# Reading a basic, tryptophan-lined strand surface with a small binder

The site is a patch of β-strand surface that poses two problems at once. It exposes tryptophan rings, which reward close contact, but surrounds them with lysines and arginines whose charges want partners. A nearby glutamate complicates matters, because a binder that simply piles on negative charge will eventually meet a like charge. The binder must therefore cover the aromatic surface, answer the basic side chains, and still pair its own strand edge with the target's.

The target is the hypervirulence associated protein TUDOR domain-containing protein from Bdellovibrionales, and the binder is an 86-residue minibinder. Structures and binding outcomes alike come from computational prediction; nothing here has been measured at the bench.

Target sequence: MAHFRKNSKVEWSWAGSTVHGVVVDVFKESVTKTIKGKKITRHGSDEKPAYLVESDKGNQALKLETELRKSSVKAESKNGPKMFR

Starting binder sequence: MERLRRLIERMSEAQMDRLRDRFADRGGSAAVEENDESGLSQVELLRGDSRLTFVVNRNGRVVMLTLVKEAARASYEAFIASVLAQ

Here is the predicted structure of the unmutated complex.
Amino acid sequence: MAHFRKNSKVEWSWAGSTVHGVVVDVFKESVTKTIKGKKITRHGSDEKPAYLVESDKGNQALKLETELRKSSVKAESKNGPKMFR
Amino acid sequence: MERLRRLIERMSEAQMDRLRDRFADRGGSAAVEENDESGLSQVELLRGDSRLTFVVNRNGRVVMLTLVKEAARASYEAFIASVLAQ
Repeated sequence: MAHFRKNSKVEWSWAGSTVHGVVVDVFKESVTKTIKGKKITRHGSDEKPAYLVESDKGNQALKLETELRKSSVKAESKNGPKMFR
Repeated sequence: MERLRRLIERMSEAQMDRLRDRFADRGGSAAVEENDESGLSQVELLRGDSRLTFVVNRNGRVVMLTLVKEAARASYEAFIASVLAQ
């Protein structure tokens, strides 16, 4: 699992919790994106790509290969009151 | 880790934005992820094999702080201090 592709199911950590989502785009070069009015820079490469990911709640983040894990099939908190994601 | 936390908590939102921009200008990876419901913001500054990750709440208090590569602590402290001096 050295590399993910568009539509790969992934998970990552945010503020001590696990967030699940999918890969939307892959960058094998330096990339700067503005997300919610904040500039974010990641330096992707062939060996450690950067990924635009989207959580199950629709929030986007820019992550490095080393920050992502393949998402396992398991229950996370069910949809209900808004939750940290 | 007390000095690093104190330095982080002295930054305004504008200074945190400047911190990320300057870290990126120096070739680093600089990211923030915000959640409006909780008011928490997670910032990550990565360069080589060193990584500083912190989470601040609405009041600017640090609620999570992680440093990978202890040898890089002084470098992160100096970098944040330089942003505070501007």

In the starting model, binder helix 2 faces target Lys38, while binder strand 1 runs beside Thr41 and reaches Trp14 and Lys63. Binder strand 2 covers Trp14 and approaches Arg42. This design is the first parent sequence.

## D17E + D21S + E44S

On binder helix 2, Asp17 contacts Lys38 and forms a salt bridge with it, and Asp21 lies at the fringe of Lys39. On strand 2, Glu44 pairs with Arg42 but sits near the like-charged Glu67. Should D17E + D21S + E44S be adopted, the target is predicted to be held more weakly. Glu17 and Ser21 lose their target contacts, and Ser44 keeps only marginal ones. Binder Glu34 picks up a salt bridge with Lys38, but Ser29 loses its hydrogen bonds to Thr41 and Arg42. The likely cost is lost charge pairing, though the three substitutions cannot be separated. The parent sequence stays.

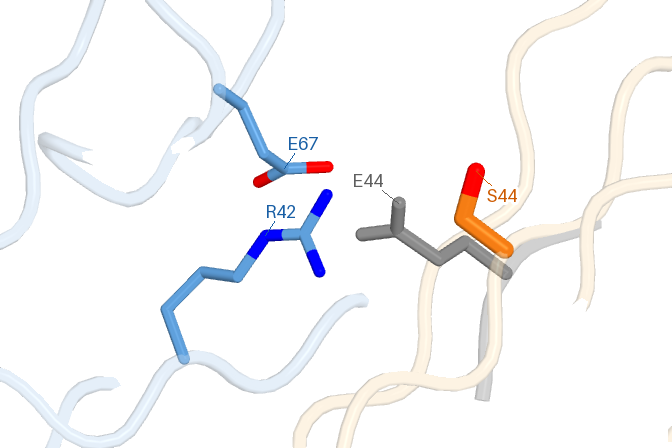
Close-up of E44S, with the old side chain in gray, the new one in orange, and target residues Arg42 and Glu67 in blue. The close-ups each come from a single predicted structure, whose polar contacts are dashed; the discussion ignores those that don't recur across predictions.

## G28W + L40I + Q42F

Gly28, in the loop before strand 1, offers its backbone to His43. On strand 2, Leu40 rests against Trp14, and Gln42 touches the same ring while its side chain hydrogen-bonds to the backbone of Ala15. Introduce G28W + L40I + Q42F and what you get is a large predicted decline in binding. The model does not settle on a reliable placement, so there are no new contacts to interpret. Phenylalanine cannot replace glutamine's hydrogen bond, which may contribute, but the blame remains shared. The parent sequence is unchanged.

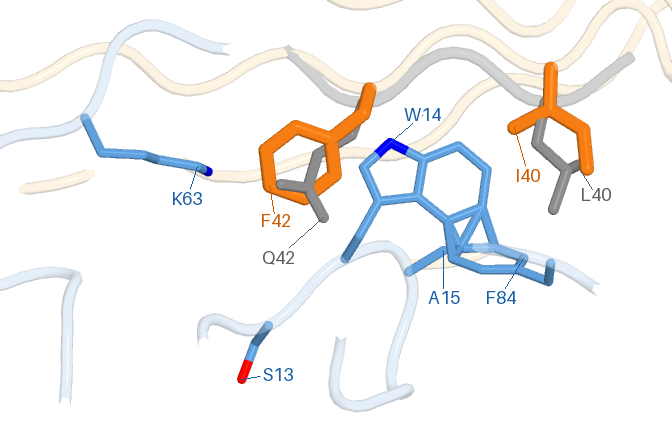
Close-up of Q42F and L40I laid onto the earlier design's pose, near target residues Ser13, Trp14, Ala15, Lys63 and Phe84.

## E13A + S29N + A30V

Glu13 on helix 2 forms a salt bridge with Lys38. At the start of strand 1, Ser29 hydrogen-bonds to Arg42 and to the backbone of Thr41, and Ala30 pairs backbone to backbone with Thr41. From what the model says, E13A + S29N + A30V likely diminishes binding. Ala13 touches nothing on the target. Asn29 shifts toward His43 and Leu64 while still touching Arg42, and Val30 keeps the strand pairing. Losing an acid opposite Lys38 is a plausible cause, but the round does not isolate it. The parent sequence carries on.

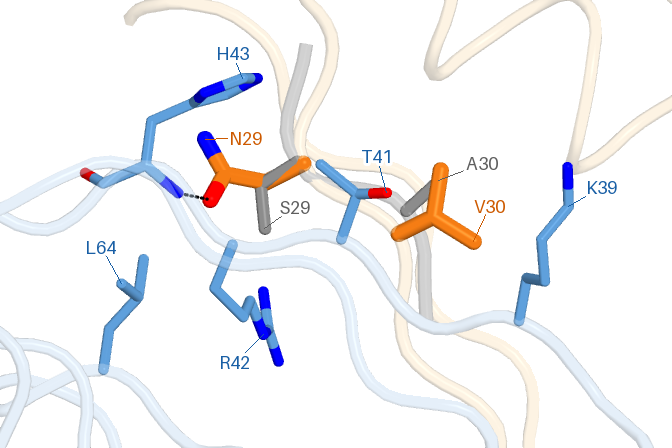
Close-up of S29N and A30V beside target residues Lys39, Thr41, Arg42, His43 and Leu64.

## R26E

Arg26 lies near the end of helix 2 and makes no lasting contact with the target. With R26E, predicted binding holds steady. Glu26 is equally remote, so even a full charge reversal has little to act on here. The parent sequence is kept.

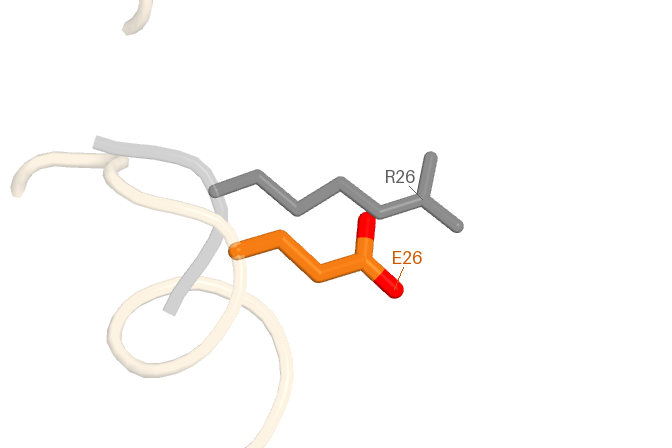
Close-up of R26E, where no target residue is close enough to be drawn.

## E33Y

Glu33 sits mid-strand 1 in a crowded spot. Its side chain hydrogen-bonds to Trp12 and forms a salt bridge with Lys63, its backbone hydrogen-bonds to Trp14, and it also lies against Trp14 and Ala61. Binding was evaluated computationally for E33Y, which is predicted to hurt it. Tyr33 still touches Ala61, adds Ile40, and hydrogen-bonds to the backbone of Leu62, but the contacts with both tryptophans are gone. Binder Glu44 now reaches Lys63 instead. Tyrosine brings aromatic surface but no negative charge for the lysine, a likely reason for the loss. The parent sequence remains in place.

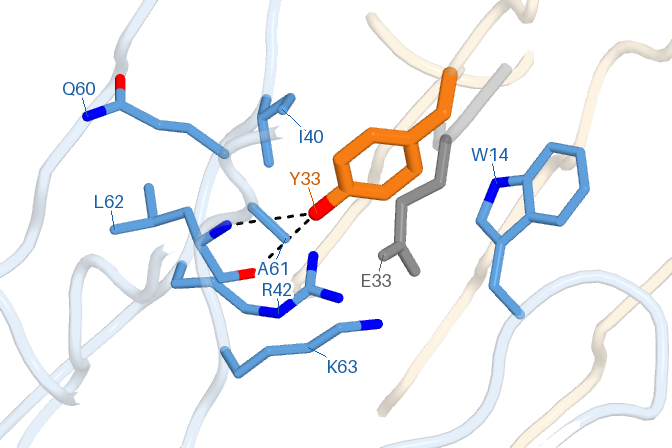
Close-up of E33Y among target residues Trp14, Ile40, Arg42, Gln60, Ala61, Leu62 and Lys63.

## S29L + E37V + Q42F

Ser29 is the strand 1 residue bonded to Thr41 and Arg42, and Gln42 is the strand 2 residue between Trp14 and Ala15. Glu37, in the loop joining those strands, has no firm target contact. Should S29L + E37V + Q42F be adopted, the model expects the target to be held far more weakly. It also gives no trustworthy arrangement of the complex. All three replacements trade polar or charged groups for greasy ones, a poor exchange beside so many basic residues, though no single one can be blamed. The parent sequence holds its place.

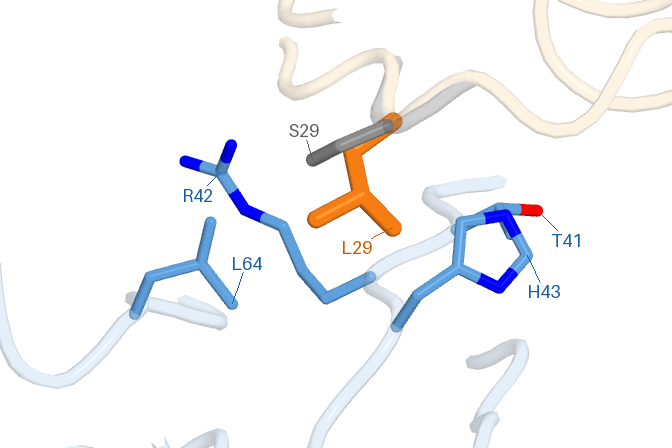
Close-up of S29L laid onto the earlier design's pose, near target residues Thr41, Arg42, His43 and Leu64.

## E37D + Q42N + V55G

Glu37 remains free of the target in the parent, while Gln42 contacts Trp14 and Ala15. Val55, on strand 3, rests against Ala15. Introduce E37D + Q42N + V55G and what you get is a large predicted drop in binding. The interface is again too uncertain to read. Asparagine is shorter than glutamine and glycine has no side chain, so contact near Ala15 may be thinned from two sides. The individual contributions stay unresolved, and the parent sequence is retained.

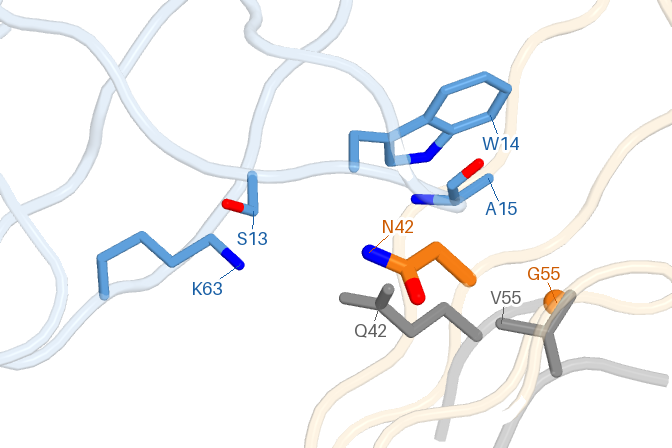
Close-up of Q42N and V55G near target residues Ser13, Trp14, Ala15 and Lys63.

## D17N + E33H + E37F

Asp17 pairs with Lys38, Glu33 engages Lys63 and the two tryptophans, and Glu37 stands clear of the target. From what the model says, D17N + E33H + E37F likely diminishes binding, and by a wide margin. No dependable pose emerges. The round removes three acids from a binder that faces a basic surface, which probably matters, but it cannot say which loss weighs most. The parent sequence goes forward.

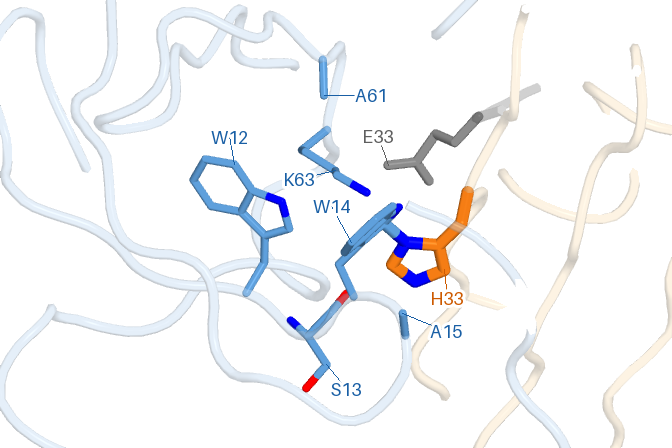
Close-up of E33H near target residues Trp12, Ser13, Trp14, Ala15, Ala61 and Lys63.

## E34D

Glu34, next along strand 1, lies against Lys38. With E34D, binding is predicted to stay level. Asp34 forms its own salt bridge with Lys38, and its backbone hydrogen-bonds to Lys36. Meanwhile Asp17 lets go of Lys38, and Arg20 is no longer close to it. One acid appears to stand in for another at the same lysine, which would explain the even result. The parent sequence is not replaced.

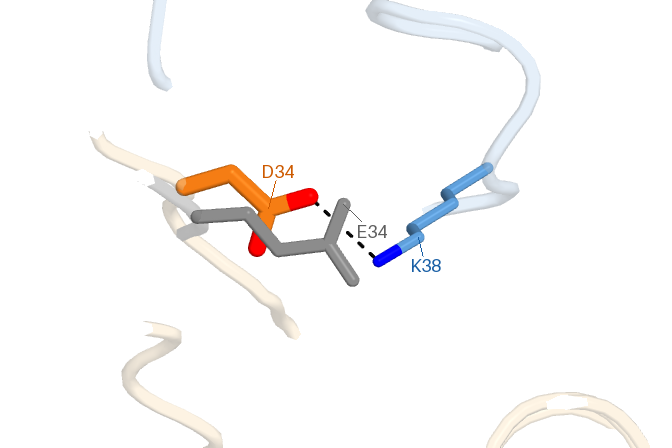
Close-up of E34D beside target residue Lys38.

## A24S + Q42R + E44K

Ala24 on helix 2 touches Thr41, Gln42 contacts Trp14 and Ala15, and Glu44 forms a salt bridge with Arg42 near Glu67. Binding was evaluated computationally for A24S + Q42R + E44K, which is predicted to hurt it badly. The model offers no firm pose. Two new positive charges on strand 2 would face a target already rich in them, so repulsion is a reasonable suspicion, though not an isolated cause. The parent sequence survives.

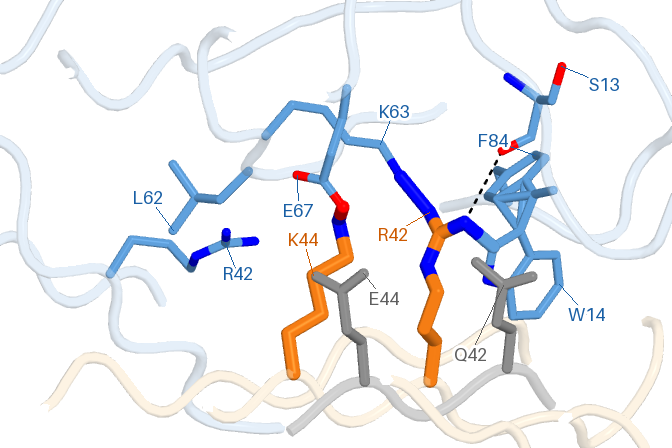
Close-up of Q42R and E44K near target residues Ser13, Trp14, Arg42, Leu62, Lys63, Glu67 and Phe84.

## N35D

Asn35, toward the end of strand 1, lies against Trp14. Should N35D be adopted, the target is predicted to be held more tightly. Asp35 keeps the same contact with Trp14 and shows no new one, so the contacts do not explain the gain. A negative charge in basic surroundings is a plausible contributor. N35D is carried forward, and the parent sequence now has Asp35.

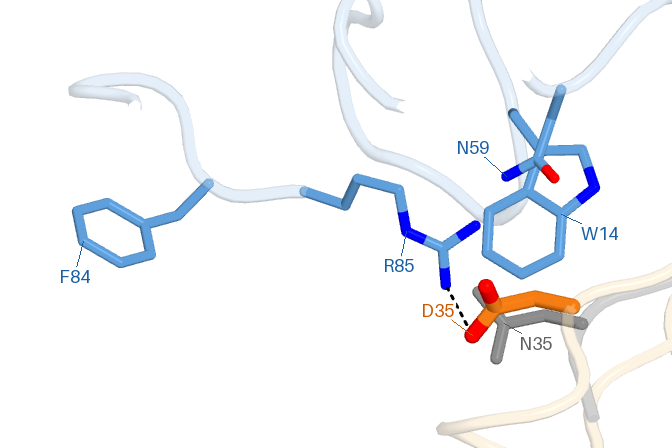
Close-up of N35D near target residues Trp14, Asn59, Phe84 and Arg85.

## E13M + D35Q + Q42G

Glu13 pairs with Lys38, Asp35 sits against Trp14, and Gln42 bridges Trp14 and Ala15. Introduce E13M + D35Q + Q42G and what you get is a steep predicted decline in binding. The complex is not placed with any confidence. Two acids disappear and glycine removes the Gln42 side chain altogether; any or all of these may be responsible. The parent sequence, with Asp35, stands.

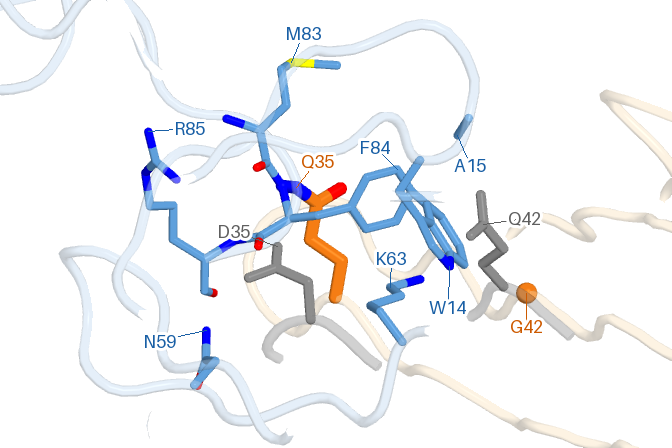
Close-up of D35Q and Q42G near target residues Trp14, Ala15, Asn59, Lys63, Met83, Phe84 and Arg85.

## F23W + S29D + L46E

Phe23 on helix 2 does not touch the target. Ser29 hydrogen-bonds to Arg42 and the Thr41 backbone, and Leu46 on strand 2 only grazes Leu64. From what the model says, F23W + S29D + L46E likely enhances binding. Asp29 forms a salt bridge with Arg42 and hydrogen-bonds to the backbone of His43. Glu46 pairs with Arg42 and Lys48, despite lying near Glu67, and binder Asp35 gains a salt bridge with Lys57. Trp23 remains out of contact. The added acids suit these basic partners, though the round does not divide the credit. All three substitutions join the parent sequence.

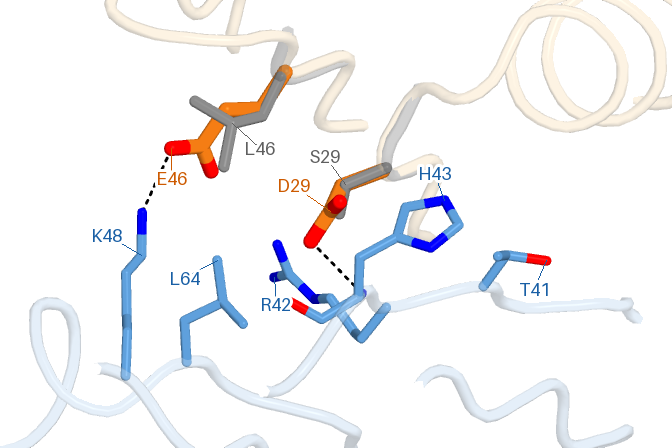
Close-up of S29D and L46E near target residues Thr41, Arg42, His43, Lys48 and Leu64.

## R10Q

Arg10, on helix 1, has no target contact. With R10Q, predicted binding is steady. Gln10 also stays clear, and the backbone of Glu34 gains a hydrogen bond to Lys36. The site is probably too distant for the lost charge to matter. The parent sequence is unaltered.

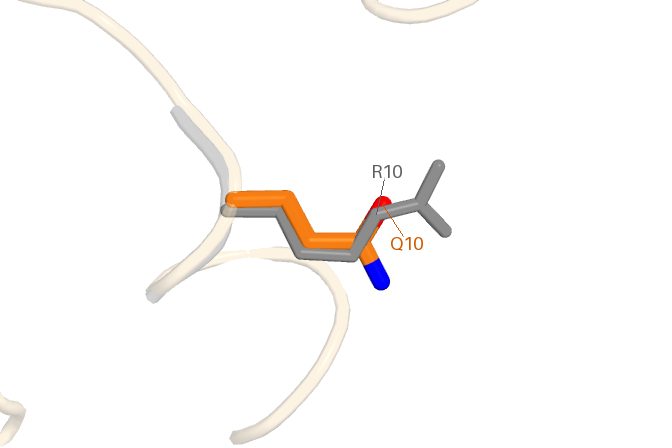
Close-up of R10Q, where no target residue is close enough to be drawn.

## D25K + S38T + R51K

Asp25 on helix 2 and Arg51 on strand 3 are free of the target, while Ser38, in the loop between strands 1 and 2, skims Trp14. Binding was evaluated computationally for D25K + S38T + R51K, which is predicted neither to help nor to hurt. Lys51 gains a salt bridge with Glu67 and Thr38 still skims Trp14. The Glu34 backbone bonds to Lys36, but Glu33 loses its hydrogen bond to Trp12. These gains and losses may offset each other. The parent sequence continues.

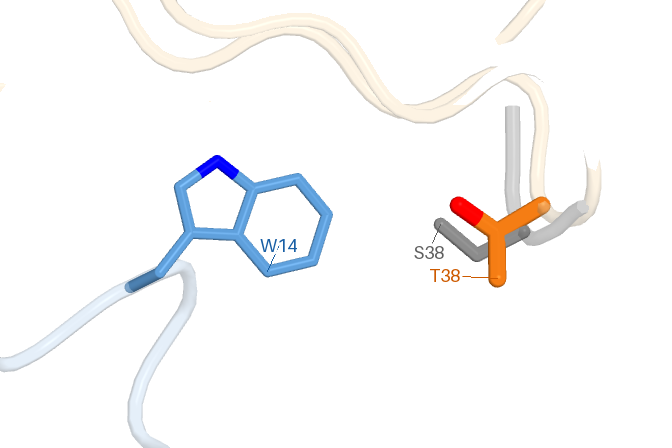
Close-up of S38T beside target residue Trp14.

## D29Q + E34V + L40W

Asp29 holds Arg42 and the His43 backbone, Glu34 lies against Lys38, and Leu40 covers Trp14. Should D29Q + E34V + L40W be adopted, the target is predicted to be held more weakly. Gln29 keeps hydrogen bonds to Arg42 and the His43 backbone but loses the salt bridge. Val34 no longer touches Lys38, though its backbone bonds to Lys36, and Trp40 still meets Trp14. Elsewhere, Ala30 loses its backbone pairing with Thr41. Two missing acids probably contribute, without a way to rank them. The parent sequence is retained.

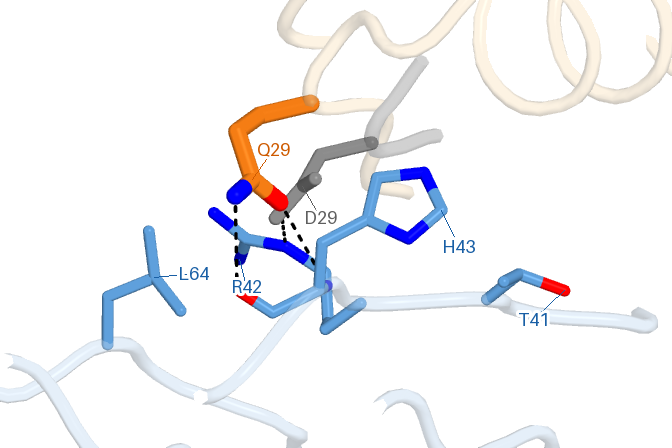
Close-up of D29Q near target residues Thr41, Arg42, His43 and Leu64.

## R73A

Arg73, on helix 3, is away from the target. Introduce R73A and what you get is no predicted shift in binding. Ala73 makes no contact either, consistent with a position outside the interface. The parent sequence stays as it is.

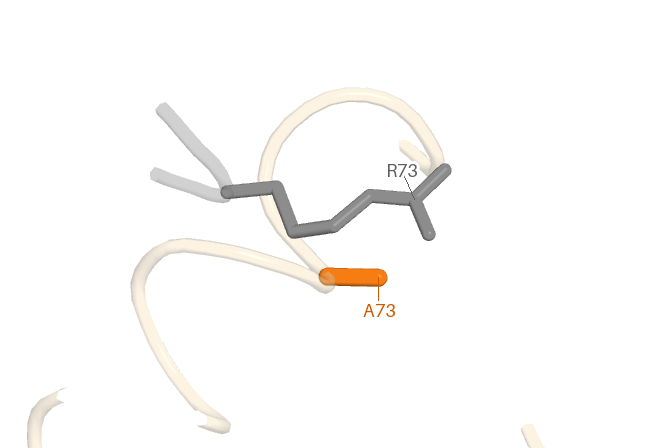
Close-up of R73A, where no target residue is close enough to be drawn.

## K69L

Lys69, in a loop, likewise has no target partner. From what the model says, K69L likely has no effect on binding. Leu69 remains out of contact, so the change from charged to greasy probably goes unnoticed by the target. The parent sequence is kept.

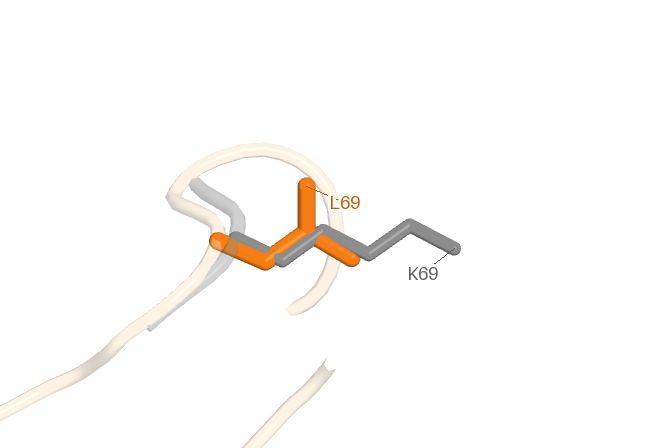
Close-up of K69L, where no target residue is close enough to be drawn.

## G60R + K69L + R73A

Gly60, a loop residue, is as remote as Lys69 and Arg73. With G60R + K69L + R73A, binding is predicted to hold steady. None of the replacements reaches the target, which fits the flat result. The parent sequence is again unchanged.

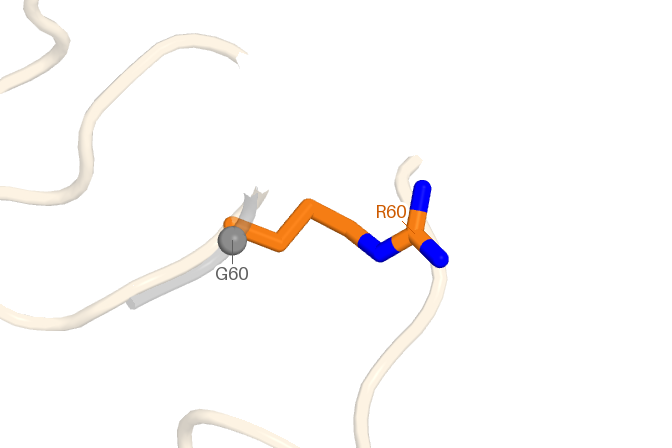
Close-up of G60R, where no target residue is close enough to be drawn.

## The final design

The best design overall is the parent sequence that combines N35D with F23W + S29D + L46E. It is predicted to bind far better than the starting design.

Final binder sequence: MERLRRLIERMSEAQMDRLRDRWADRGGDAAVEEDDESGLSQVELERGDSRLTFVVNRNGRVVMLTLVKEAARASYEAFIASVLAQ

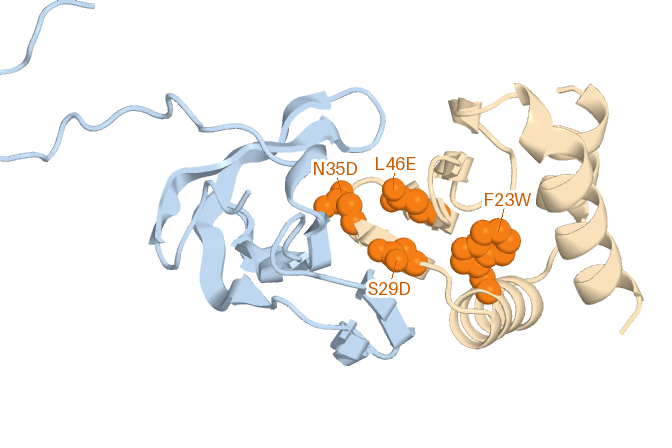
The whole final complex, with the target in pale blue, the binder in pale orange, and the side chains that differ from the start as orange spheres.

## What this target wants from a binder

The predictions favor acids facing the target's basic side chains. Position 33 is the clearest case: glutamate serves Lys63 and the tryptophans, and tyrosine alone weakens predicted binding. Aspartate at 35 is the one gain tied to a single substitution. Acids at 29 and 46 suit Arg42 and Lys48, but their benefit arrives together with F23W. Glutamate at 44 also pairs with Arg42, and its losses come only in company. Position 34 accepts either glutamate or aspartate against Lys38. Acids at 13 and 17 serve that lysine too, but D17E shows that keeping the charge does not guarantee keeping the contact.

Around Trp14 and Ala15, the model favors leucine at 40, valine at 55 and above all glutamine at 42. Phenylalanine, asparagine, arginine and glycine at 42 all appear in rounds with large predicted losses, though always alongside other changes. The backbones of Gly27, Gly28 and Ala30 complete the interface through His43 and Thr41, so bulk at 28 is a risk, if an unproven one.

What to avoid, then, is stripping acids from the contact face, adding positive charge to strand 2, or disturbing Gln42. Extra acids also need care near Glu67. Positions 10, 26, 60, 69 and 73 lie outside the interface, and the substitutions tried there leave predicted binding essentially unchanged.